Student: The site on this target centers on an aspartate inside an Asp-Ser-Gly motif, the catalytic signature of pepsin-like aspartyl proteases. The target is such a protease from Shewanella algae, possibly one domain of it, and the binder is an 88-residue helical minibinder.
Target sequence: MDIKVVHDRYYNLNLKAVGWHGEDAIPLPPTDSKLEQRGSSNAILDSGASLICLPESLFKRLLQSLYRLHPDAAFVLEPFIHELSKVQQMLAEGIPCNQLKLEQWPELLFYLEGEKGETCILTCPADCYWQTNAPKHGHAVFKLMGQLPHWPAQSILGLPLFNPYYVVFRRDLGASGTVRFARKKNVSKPAVP
Starting binder sequence: GDALEEAKELAEELLEQVKDDPEAYKFVKDNADEIIIFYLIVRPERREELKDVMKEALEELKEDPELFQEVLEEYGGSFFHHVWPQFH

A model of the two together, with the target as the first chain:
Amino acid sequence: MDIKVVHDRYYNLNLKAVGWHGEDAIPLPPTDSKLEQRGSSNAILDSGASLICLPESLFKRLLQSLYRLHPDAAFVLEPFIHELSKVQQMLAEGIPCNQLKLEQWPELLFYLEGEKGETCILTCPADCYWQTNAPKHGHAVFKLMGQLPHWPAQSILGLPLFNPYYVVFRRDLGASGTVRFARKKNVSKPAVP
Amino acid sequence: GDALEEAKELAEELLEQVKDDPEAYKFVKDNADEIIIFYLIVRPERREELKDVMKEALEELKEDPELFQEVLEEYGGSFFHHVWPQFH
């Protein structure tokens, strides 16, 4: 799949929607006009980030959608994801969850603008947005978060979206280029904690 | 764990860097939770680089009031969004 890069300063992508497999996709709001004037988009692809960060309103809607598909997810996530101190704790130490059954968790779908304006779907399976036995045995780190207050509405698409794919950055002379995502046959463990 | 203590230490180091500048001090203090979060979301092998970039960016903001005002207007005062492009 060839994803359109809409600005050459960063790997700026046009993220149309995010949703769980089995639920309706949740559209992103229109790109802020200030970001468009600066040649920025509503999402950046960033291998330096160990997680995916989404606009807070979208993240909250994704959680409610997740809880309809997998109600037990609330018992795991709700204690950690609403207060900054708990998010910090989860990112640094993980969640103690020895019985996390990833096969019960849905795939997360990212709807992106393709090179020719078509909609391309990138899939993030549960073993990519969860990192198990991290940072220590019997713990796991949830690799999705909502943006903090006052952040620009620009998502960070980090390593959980890279892990299921071979990712090739393609830049043409005088063009913004494309990013090619080729699905791996054997999904490796996530590259970071 | 240790990563959280490292992140808090970074925030304290940045506060010490600007202790004699009340506006910059307030800026770092108001952004302390973001600094901690961004330290934790960066891949561990790049955290020392992030610390250096943050310290350099903060010195730049302290010495350039026009740039400092631009960061406040454009990003709602988010230090991370000013620093993150430079880190790449």
């Amino acid at each position: 799949m060839d994803i359109k890069v809409v600005h050459d300063r960063y790997y700026n992508l046009n993220l149309k929607a995010v949703g769980w497999h089995g639920e309706d996709a949740i559209p992103l709001p229109p790109t802020d006009s200030k970001l468009e004037q600066r040649g920025s988009s509503n999402a950046i692809l960033d291998s330096g980030a160990s997680l995916i960060c989404l606009p807070e309103s979208l993240f909250k809607r994704l959680l409610q959608s997740l809880y309809r598909l997998h109600p037990d997810a609330a018992f795991v996530l709700e204690p950690f994801i609403h207060e900054l101190s708990k998010v910090q704790q989860m990112l640094a130490e993980g969640i103690p969850c020895n019985q996390l059954k990833l096969e019960q968790w849905p795939e997360l779908l990212f709807y992106l603008e393709g090179e020719k304006g078509e909609t391309c779907i990138l899939t993030c399976p549960a073993d990519c947005y969860w990192q198990t036995n991290a940072p220590k045995h019997g713990h796991a780190v949830f690799k999705l978060m909502g943006q903090l207050p006052h952040w620009p509405a620009q998502s960070i698409l980090g390593l959980p979206l890279f892990n299921p794919y071979y990712v090739v950055f393609r830049r043409d002379l005088g063009a913004s280029g494309t990013v090619r995502f080729a699905r791996k046959k054997n999904v490796s463990k996530p590259a970071v904690p | 764990g240790d990563a959280l203590e490292e992140a808090k230490e970074l925030a304290e180091e940045l506060l010490e860097q600007v202790k004699d500048d009340p506006e910059a001090y307030k800026f770092v203090k108001d952004n302390a939770d973001e600094i901690i979060i961004f330290y934790l979301i960066v891949r561990p092998e790049r955290r020392e680089e992030l610390k250096d970039v943050m310290k350099e960016a903060l010195e730049e903001l302290k010495e350039d009031p026009e740039l400092f005002q631009e960061v406040l207007e454009e990003y709602g005062g988010s230090f991370f969004h000013h620093v993150w492009p430079q880190f790449h």
Where does that aspartate sit, and what meets it?

Tutor: It is the target's Asp46. In the starting design, His88 at the binder's C-terminal end and Trp84 on helix 5 both hydrogen-bond to it. Beside it, the binder's helix 2 runs along a greasier patch that includes the target's Leu51, Leu91 and Met145, while Arg43, in the loop after that helix, meets Ser47 and Gly48. All of this, structures and binding effects alike, is computed from models; no experiment has tested it.

Student: Start with helix 4, at the edge. Glu74 makes a salt bridge with the target's Arg38, and its neighbor Glu73 only grazes Lys34. The first candidate carries the mutations Glu73 to Asp and Glu74 to Lys. Does this pair give the target a stronger partner than the baseline?

Tutor: An equivalent one, by prediction, so the baseline stays. Lys74 gives up the salt bridge and makes only slight contact with Lys34, as Asp73 does. The binder's Tyr75 swings from Pro152 to Arg38. Lysine shares its positive charge with Arg38, which probably explains the lost bridge, yet the model charges nothing for it.

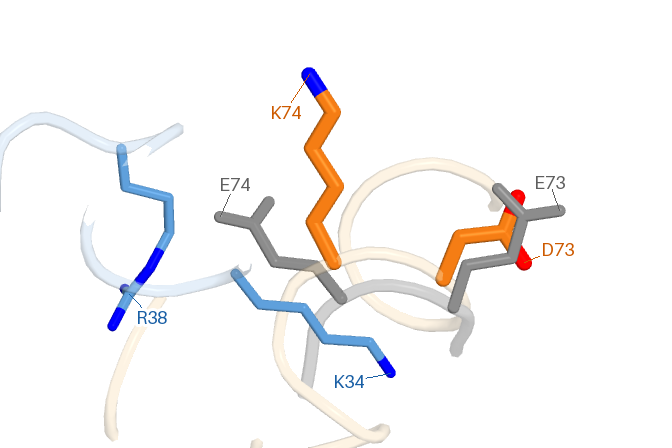
Glu73 to Asp and Glu74 to Lys near the target's Lys34 and Arg38, with the old side chains gray, the new ones orange and the target's residues blue. In every panel, a dashed line is a polar contact in that particular model; the text goes by what most predictions agree on, which may be fewer bonds.

Student: Next, Ile41 near the end of helix 2 lies against Leu51, and its backbone hydrogen-bonds to Ser50. Tyr75, in the loop after helix 4, rests on Pro152. In which direction do Ile41 to Leu and Tyr75 to Phe, made together, push binding?

Tutor: Downward in the prediction, so the baseline is kept. Leu41 retains every listed contact, and Phe75 moves over to Arg38. Tyr75 made that same move in the previous candidate without a penalty, so the contacts don't explain this result, and the pair can't be separated.

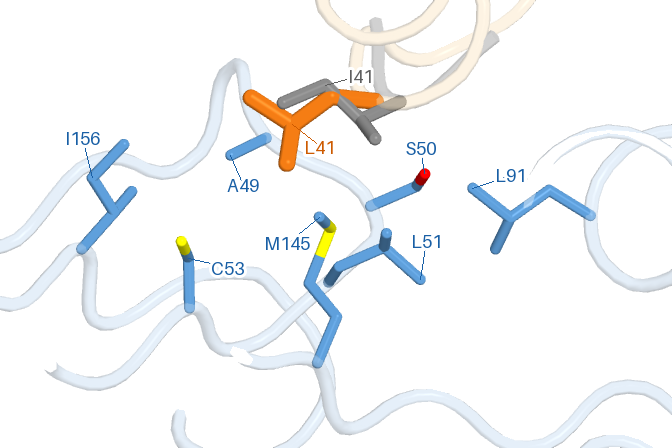
Ile41 to Leu, drawn with the target's Ser50, Leu51, Cys53 and Met145 among its neighbors.

Student: Asp33, on helix 2, touches Leu84 and hydrogen-bonds to Gln88. Glu74 still has its salt bridge with Arg38 in the baseline. Is the variant with Asp33 to Gln and Glu74 to Tyr expected to bind more tightly or more loosely than the baseline?

Tutor: Much more loosely, and it is not carried forward. The model finds no placement it trusts, so there are no new contacts to read. Gln33 loses the negative charge of aspartate, and Tyr74 that of glutamate. Which change matters more is unresolved, though losing the charge at 74 was tolerated in the first candidate.

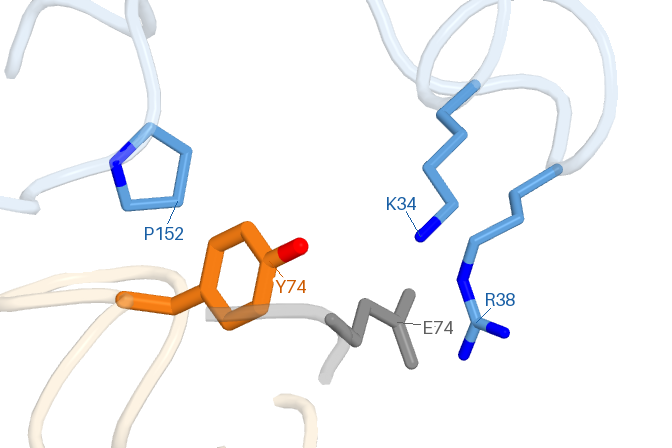
Glu74 to Tyr, laid onto the earlier design's pose beside the target's Lys34, Arg38 and Pro152.

Student: Ile37, in the middle of helix 2, sits against Gln88 and Met145. Does Ile37 to Lys alone give the target a stronger partner than the baseline?

Tutor: A far weaker one, according to the model, so the baseline is unchanged. The predicted complex loses its definite arrangement. The likely reason is charge: lysine brings a positive group to a spot where isoleucine offered a greasy surface to Met145.

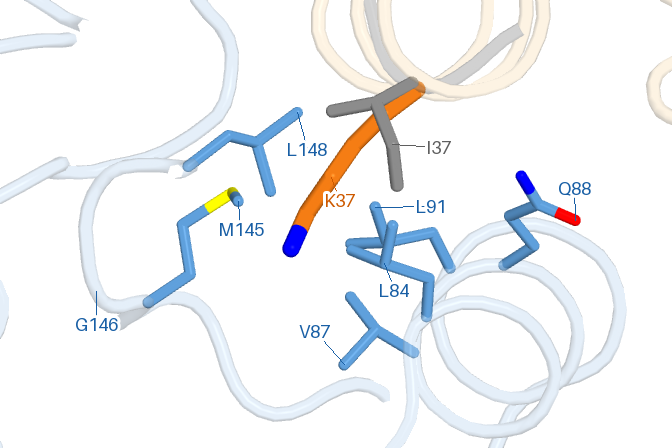
Ile37 to Lys, laid onto the earlier design's pose among the target's Leu84, Val87, Gln88 and Met145.

Student: Glu34, also on helix 2, covers part of Leu148 and Trp151 and hydrogen-bonds to Trp151. In which direction does Glu34 to Pro push binding?

Tutor: Downward, and by a large predicted margin; the baseline holds. Again no reliable pose emerges. Proline fits poorly inside a helix and has no polar side chain to replace glutamate's hydrogen bond, so either loss could contribute.

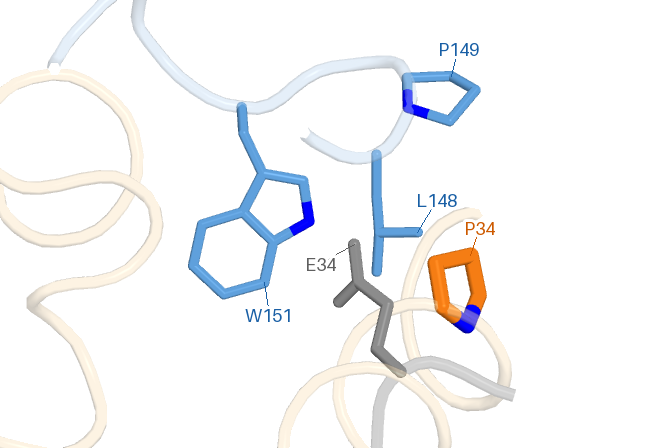
Glu34 to Pro near the target's Leu148, Pro149 and Trp151.

Student: Leu40, further along helix 2, nestles against Gln88, Leu91 and Ala92. Pro85, on helix 5, touches Tyr10. Is the candidate with Leu40 to Phe and Pro85 to Asp predicted to bind more tightly or more loosely than the baseline?

Tutor: Far more loosely, so it is set aside. Phe40 keeps Leu91 and Ala92 but leaves Gln88. Asp85 stays on Tyr10 and adds a backbone hydrogen bond to it. Elsewhere, Ile41 loses one of its hydrogen bonds to Ser50, and Phe80 leaves Ile156. Phenylalanine's greater bulk may disturb the helix's seating, but the Asp85 change could equally be at fault.

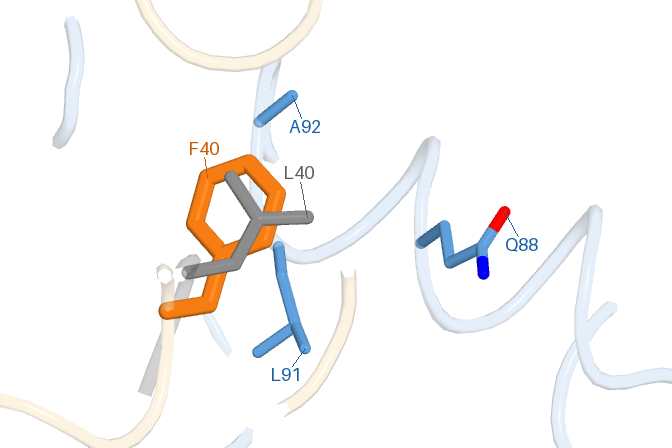
Leu40 to Phe beside the target's Gln88, Leu91 and Ala92.

Student: Back to Ile41, on Leu51 and Ser50, this time together with His88, which hydrogen-bonds to Asp46. Do Ile41 to Met and His88 to Phe give the target a stronger partner than the baseline?

Tutor: A stronger one, by prediction, and this candidate becomes the new baseline. Met41 keeps the earlier contacts and also reaches Trp151. Phe88 gives up the hydrogen bond but still touches Asp46 and adds Ile156. The binder's Arg46 now forms a salt bridge with the target's Asp46, while Glu74 loses its own with Arg38. Greater nonpolar contact is a plausible reason, though the two mutations share the credit.

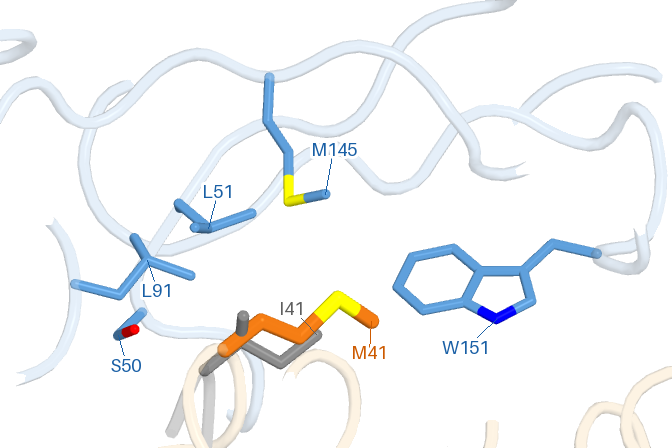
Ile41 to Met near the target's Ser50, Leu51, Met145 and Trp151.

Student: From this baseline, Leu40 still lies on Gln88, Leu91 and Ala92. Arg43 hydrogen-bonds to the backbone of Ser47, pairs backbone to backbone with Gly48, and touches Ser50 and Leu159. In which direction do Leu40 to Arg and Arg43 to Leu push binding?

Tutor: Steeply downward in the model, so the baseline with Met41 and Phe88 remains. Arg40 keeps only Ala92. Leu43 holds the Gly48 pairing but loses the Ser47 hydrogen bond, as a nonpolar side chain must. Asp33 also loses its hydrogen bond to Gln88. A charge at 40 seems a poor match for Leu91, but the pair hides each mutation's share.

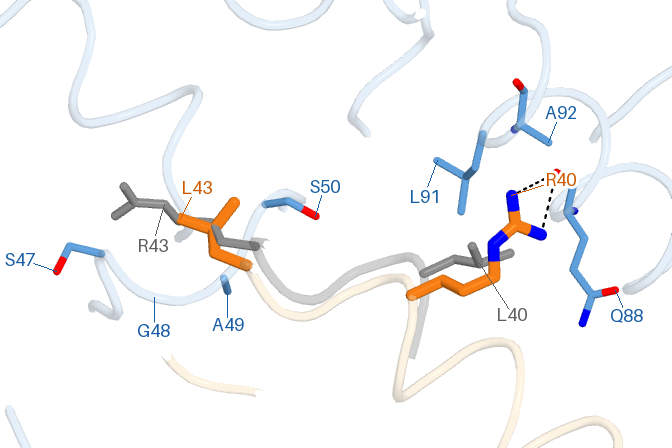
Leu40 to Arg and Arg43 to Leu, with the target's Ser47, Gly48, Ser50, Leu91 and Ala92.

Student: On helix 5, Phe80 rests on Trp151, and His81 hydrogen-bonds to the backbone of His150 while touching Trp151 and Pro152. Is the variant with Phe80 to Asn and His81 to Tyr expected to bind more tightly or more loosely than the baseline?

Tutor: Neither; it is predicted to bind about as well, and the baseline stays. Asn80 remains on Trp151. Tyr81 keeps Trp151 and Pro152 but drops the hydrogen bond to His150. Together the changes appear tolerated, though opposing effects could be canceling.

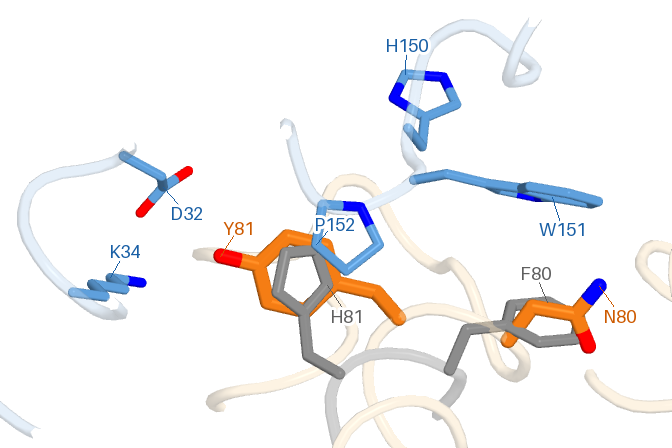
Phe80 to Asn and His81 to Tyr near the target's His150, Trp151 and Pro152.

Student: Take Arg43 alone, with its hydrogen bond to Ser47's backbone and its pairing with Gly48. Does Arg43 to Pro give the target a stronger partner than the baseline?

Tutor: A weaker one, in the prediction, so Arg43 is retained. Pro43 still touches Gly48, Ala49 and Ser50, but both hydrogen bonds disappear, along with the contact to Leu159. Proline has no polar side chain to stand in for arginine's, which probably contributes.

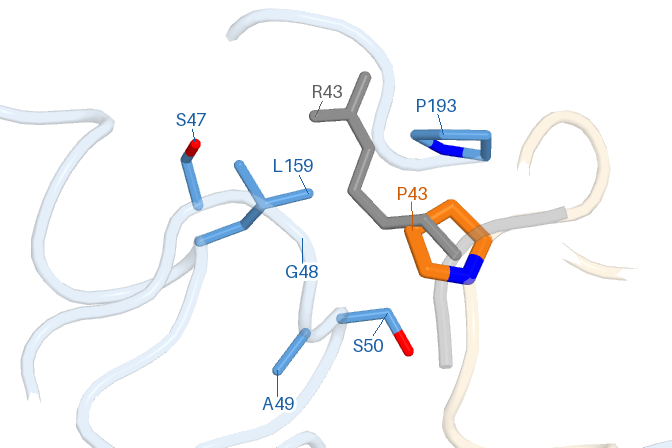
Arg43 to Pro beside the target's Ser47, Gly48, Ala49, Ser50 and Leu159.

Student: Met41 now reaches Leu51 and Trp151, with its backbone bonded to Ser50. In which direction does Met41 to Glu push binding?

Tutor: Downward, by a wide predicted margin, and the baseline is unchanged. The model can't settle on a pose. A negative charge is likely a bad fit where methionine met leucine and tryptophan.

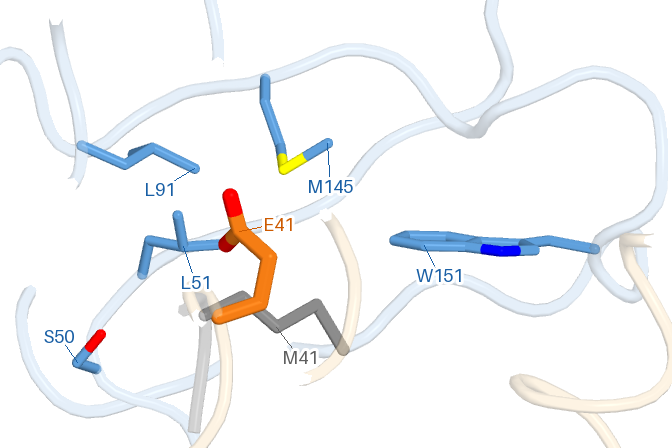
Met41 to Glu, laid onto the earlier design's pose near the target's Leu51, Met145 and Trp151.

Student: Phe80 sits on Trp151, and Gln86, further along helix 5, has no steady contact with the target. Is the candidate with Phe80 to Ile and Gln86 to Arg predicted to bind more tightly or more loosely than the baseline?

Tutor: More tightly, and it becomes the new baseline. Ile80 still covers Trp151, and Arg86 finds no lasting contact. Met41 gains Cys53 and Arg43 gains Ala49, while Ile37 leaves Leu148. Those small shifts don't clearly account for the improvement, and neither mutation can claim it alone.

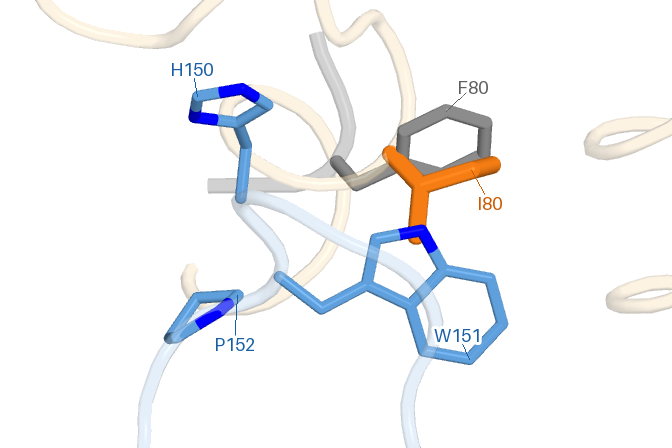
Phe80 to Ile near the target's His150, Trp151 and Pro152.

Student: Arg43 in this baseline bonds to the backbones of Ser47 and Gly48 and touches Ala49, Ser50 and Leu159. Does Arg43 to Thr give the target a stronger partner?

Tutor: A stronger one, as modeled, so Thr43 enters the baseline. Its side chain hydrogen-bonds to the backbone of Gly48 instead of Ser47, and the backbone pairing with Gly48 and the surrounding contacts all remain. Leu40 gains a backbone hydrogen bond to Ser50, and Trp84 touches Gln154. A small side chain that is still polar seems to suit this tight stretch.

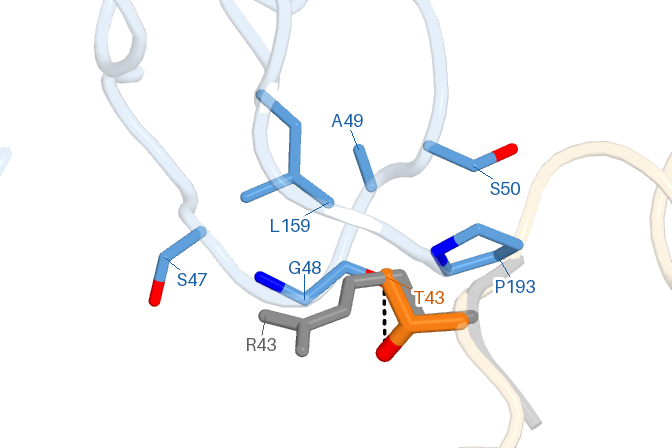
Arg43 to Thr beside the target's Ser47, Gly48, Ala49, Ser50 and Leu159.

Student: Glu34 touches Leu148 and hydrogen-bonds to Trp151. Arg46, on helix 3, has its salt bridge with Asp46 and lies on Gly48. In which direction do Glu34 to Trp and Arg46 to Lys push binding?

Tutor: Downward, by prediction, and the baseline stays. Trp34 rests on Trp151 but loses the hydrogen bond and Leu148. Lys46 keeps Gly48 but not the salt bridge, despite carrying the same charge as arginine. Lost polar contacts may explain the drop, with the blame undivided.

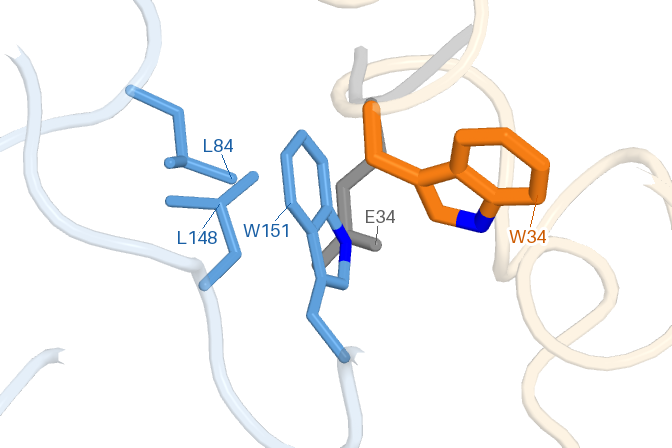
Glu34 to Trp near the target's Leu84, Leu148 and Trp151.

Student: His81 hydrogen-bonds to His150's backbone, and Phe88 lies against Ile44 and Ile156. Is the variant with His81 to Phe and Phe88 to Gln expected to bind more tightly or more loosely than the baseline?

Tutor: Far more loosely, so it goes no further. Phe81 settles on Trp151 and Pro152 without the hydrogen bond, and Gln88 turns to Tyr10, leaving both isoleucines. Leu40 also loses its backbone bond to Ser50. Polar glutamine is probably a poor substitute beside isoleucine. Since Tyr81 was tolerated earlier, suspicion leans toward 88, without proof.

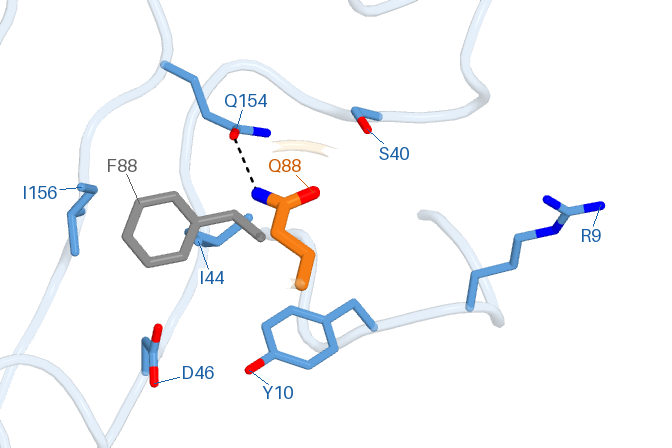
Phe88 to Gln among the target's Tyr10, Ile44, Asp46 and Ile156.

Student: Ile36, on helix 2, touches Gln88, and Ile80 covers Trp151. Do Ile36 to Val and Ile80 to Val give the target a stronger partner than the baseline?

Tutor: An equivalent one, in the model, so the baseline is kept. Both valines hold their predecessors' contacts, although Phe38 leaves Trp151 and Trp84 leaves Gln154. Valine is only slightly smaller than isoleucine and equally nonpolar, which fits the flat result.

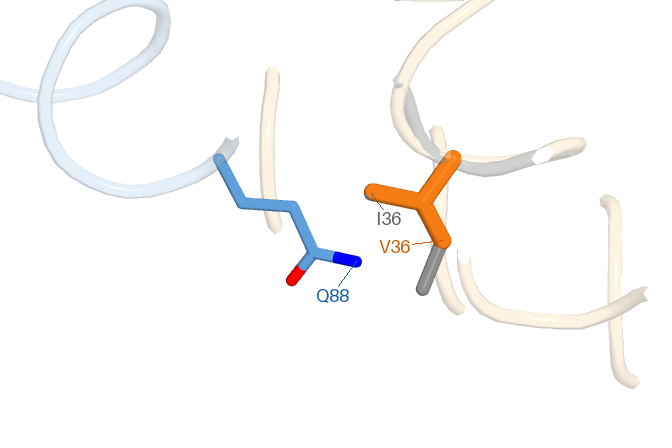
Ile36 to Val beside the target's Gln88.

Student: Phe88 lies on Ile44 and Ile156, close to Asp46. In which direction does Phe88 to Tyr push binding?

Tutor: Nowhere; the prediction stays put, and Phe88 is retained. Tyr88 keeps both isoleucines, adds Tyr10 and Asp46, and hydrogen-bonds to Asp46. Extra contacts therefore don't guarantee a better prediction. Tyrosine keeps the aromatic ring, which may be why nothing is lost.

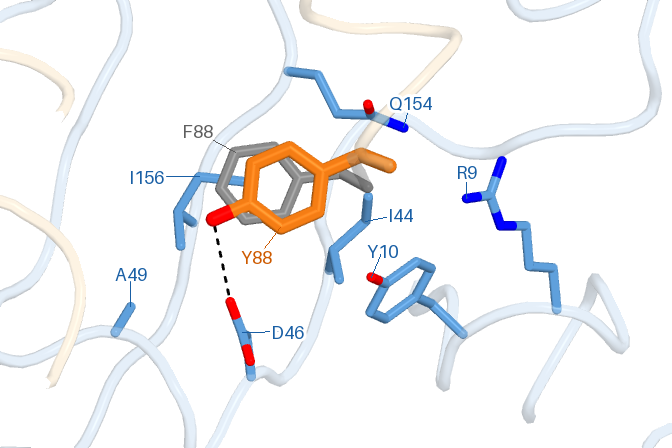
Phe88 to Tyr near the target's Tyr10, Ile44, Asp46 and Ile156.

Student: Which design stands at the end, and how does it differ from the start?

Tutor: The best is the baseline that gained Thr43. It carries Ile41 to Met, Arg43 to Thr, Phe80 to Ile, Gln86 to Arg and His88 to Phe, and is predicted to bind far better than the starting design.
Final binder sequence: GDALEEAKELAEELLEQVKDDPEAYKFVKDNADEIIIFYLMVTPERREELKDVMKEALEELKEDPELFQEVLEEYGGSFIHHVWPRFF

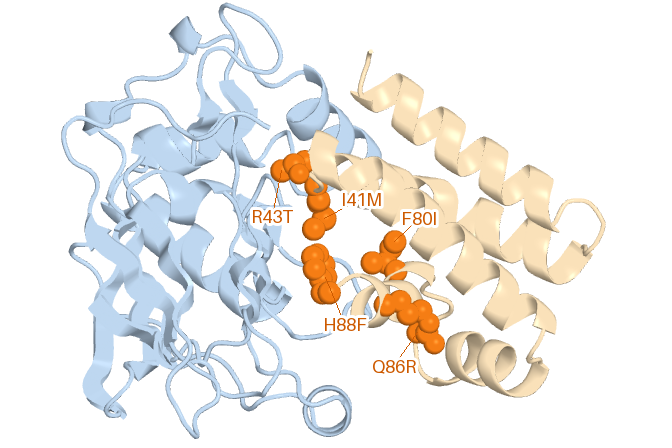
The whole final complex, target pale blue and binder pale orange, with the side chains that differ from the start as orange spheres.

Student: What does this target want from a binder?

Tutor: The predictions favor a nonpolar helix 2 face with polar contacts at chosen points. Position 37 should stay greasy against Leu84, Val87 and Met145, since lysine there fails badly. Position 41 favors methionine, over Leu51, Cys53, Met145 and Trp151; glutamate is strongly disfavored, while leucine did worse only alongside another change. Leucine at 40 is the safest choice, as both replacements fell far short, each with a partner mutation. Either isoleucine or valine appears to serve at 36.

Around that face, keep Asp33 for Gln88 and Glu34 for Trp151, with firmer evidence against proline at 34 than against tryptophan. At 43, near Gly48, a small polar threonine is favored over arginine, and proline is disfavored. Arg46 is worth keeping for its salt bridge with Asp46, although lysine was tested only in a pair.

At the C-terminal end, position 88 wants an aromatic ring beside Ile44 and Ile156: phenylalanine and tyrosine score alike, and glutamine looks poor, with some doubt because 81 changed too. Position 80 is forgiving as long as it covers Trp151. Trp84, never varied, touches Trp151, Pro152 and Ile156 and hydrogen-bonds to Gln154 in the final model, so keeping it is prudent. Above all, avoid placing charge in the greasy center of helix 2 or proline where the backbone must hold its shape.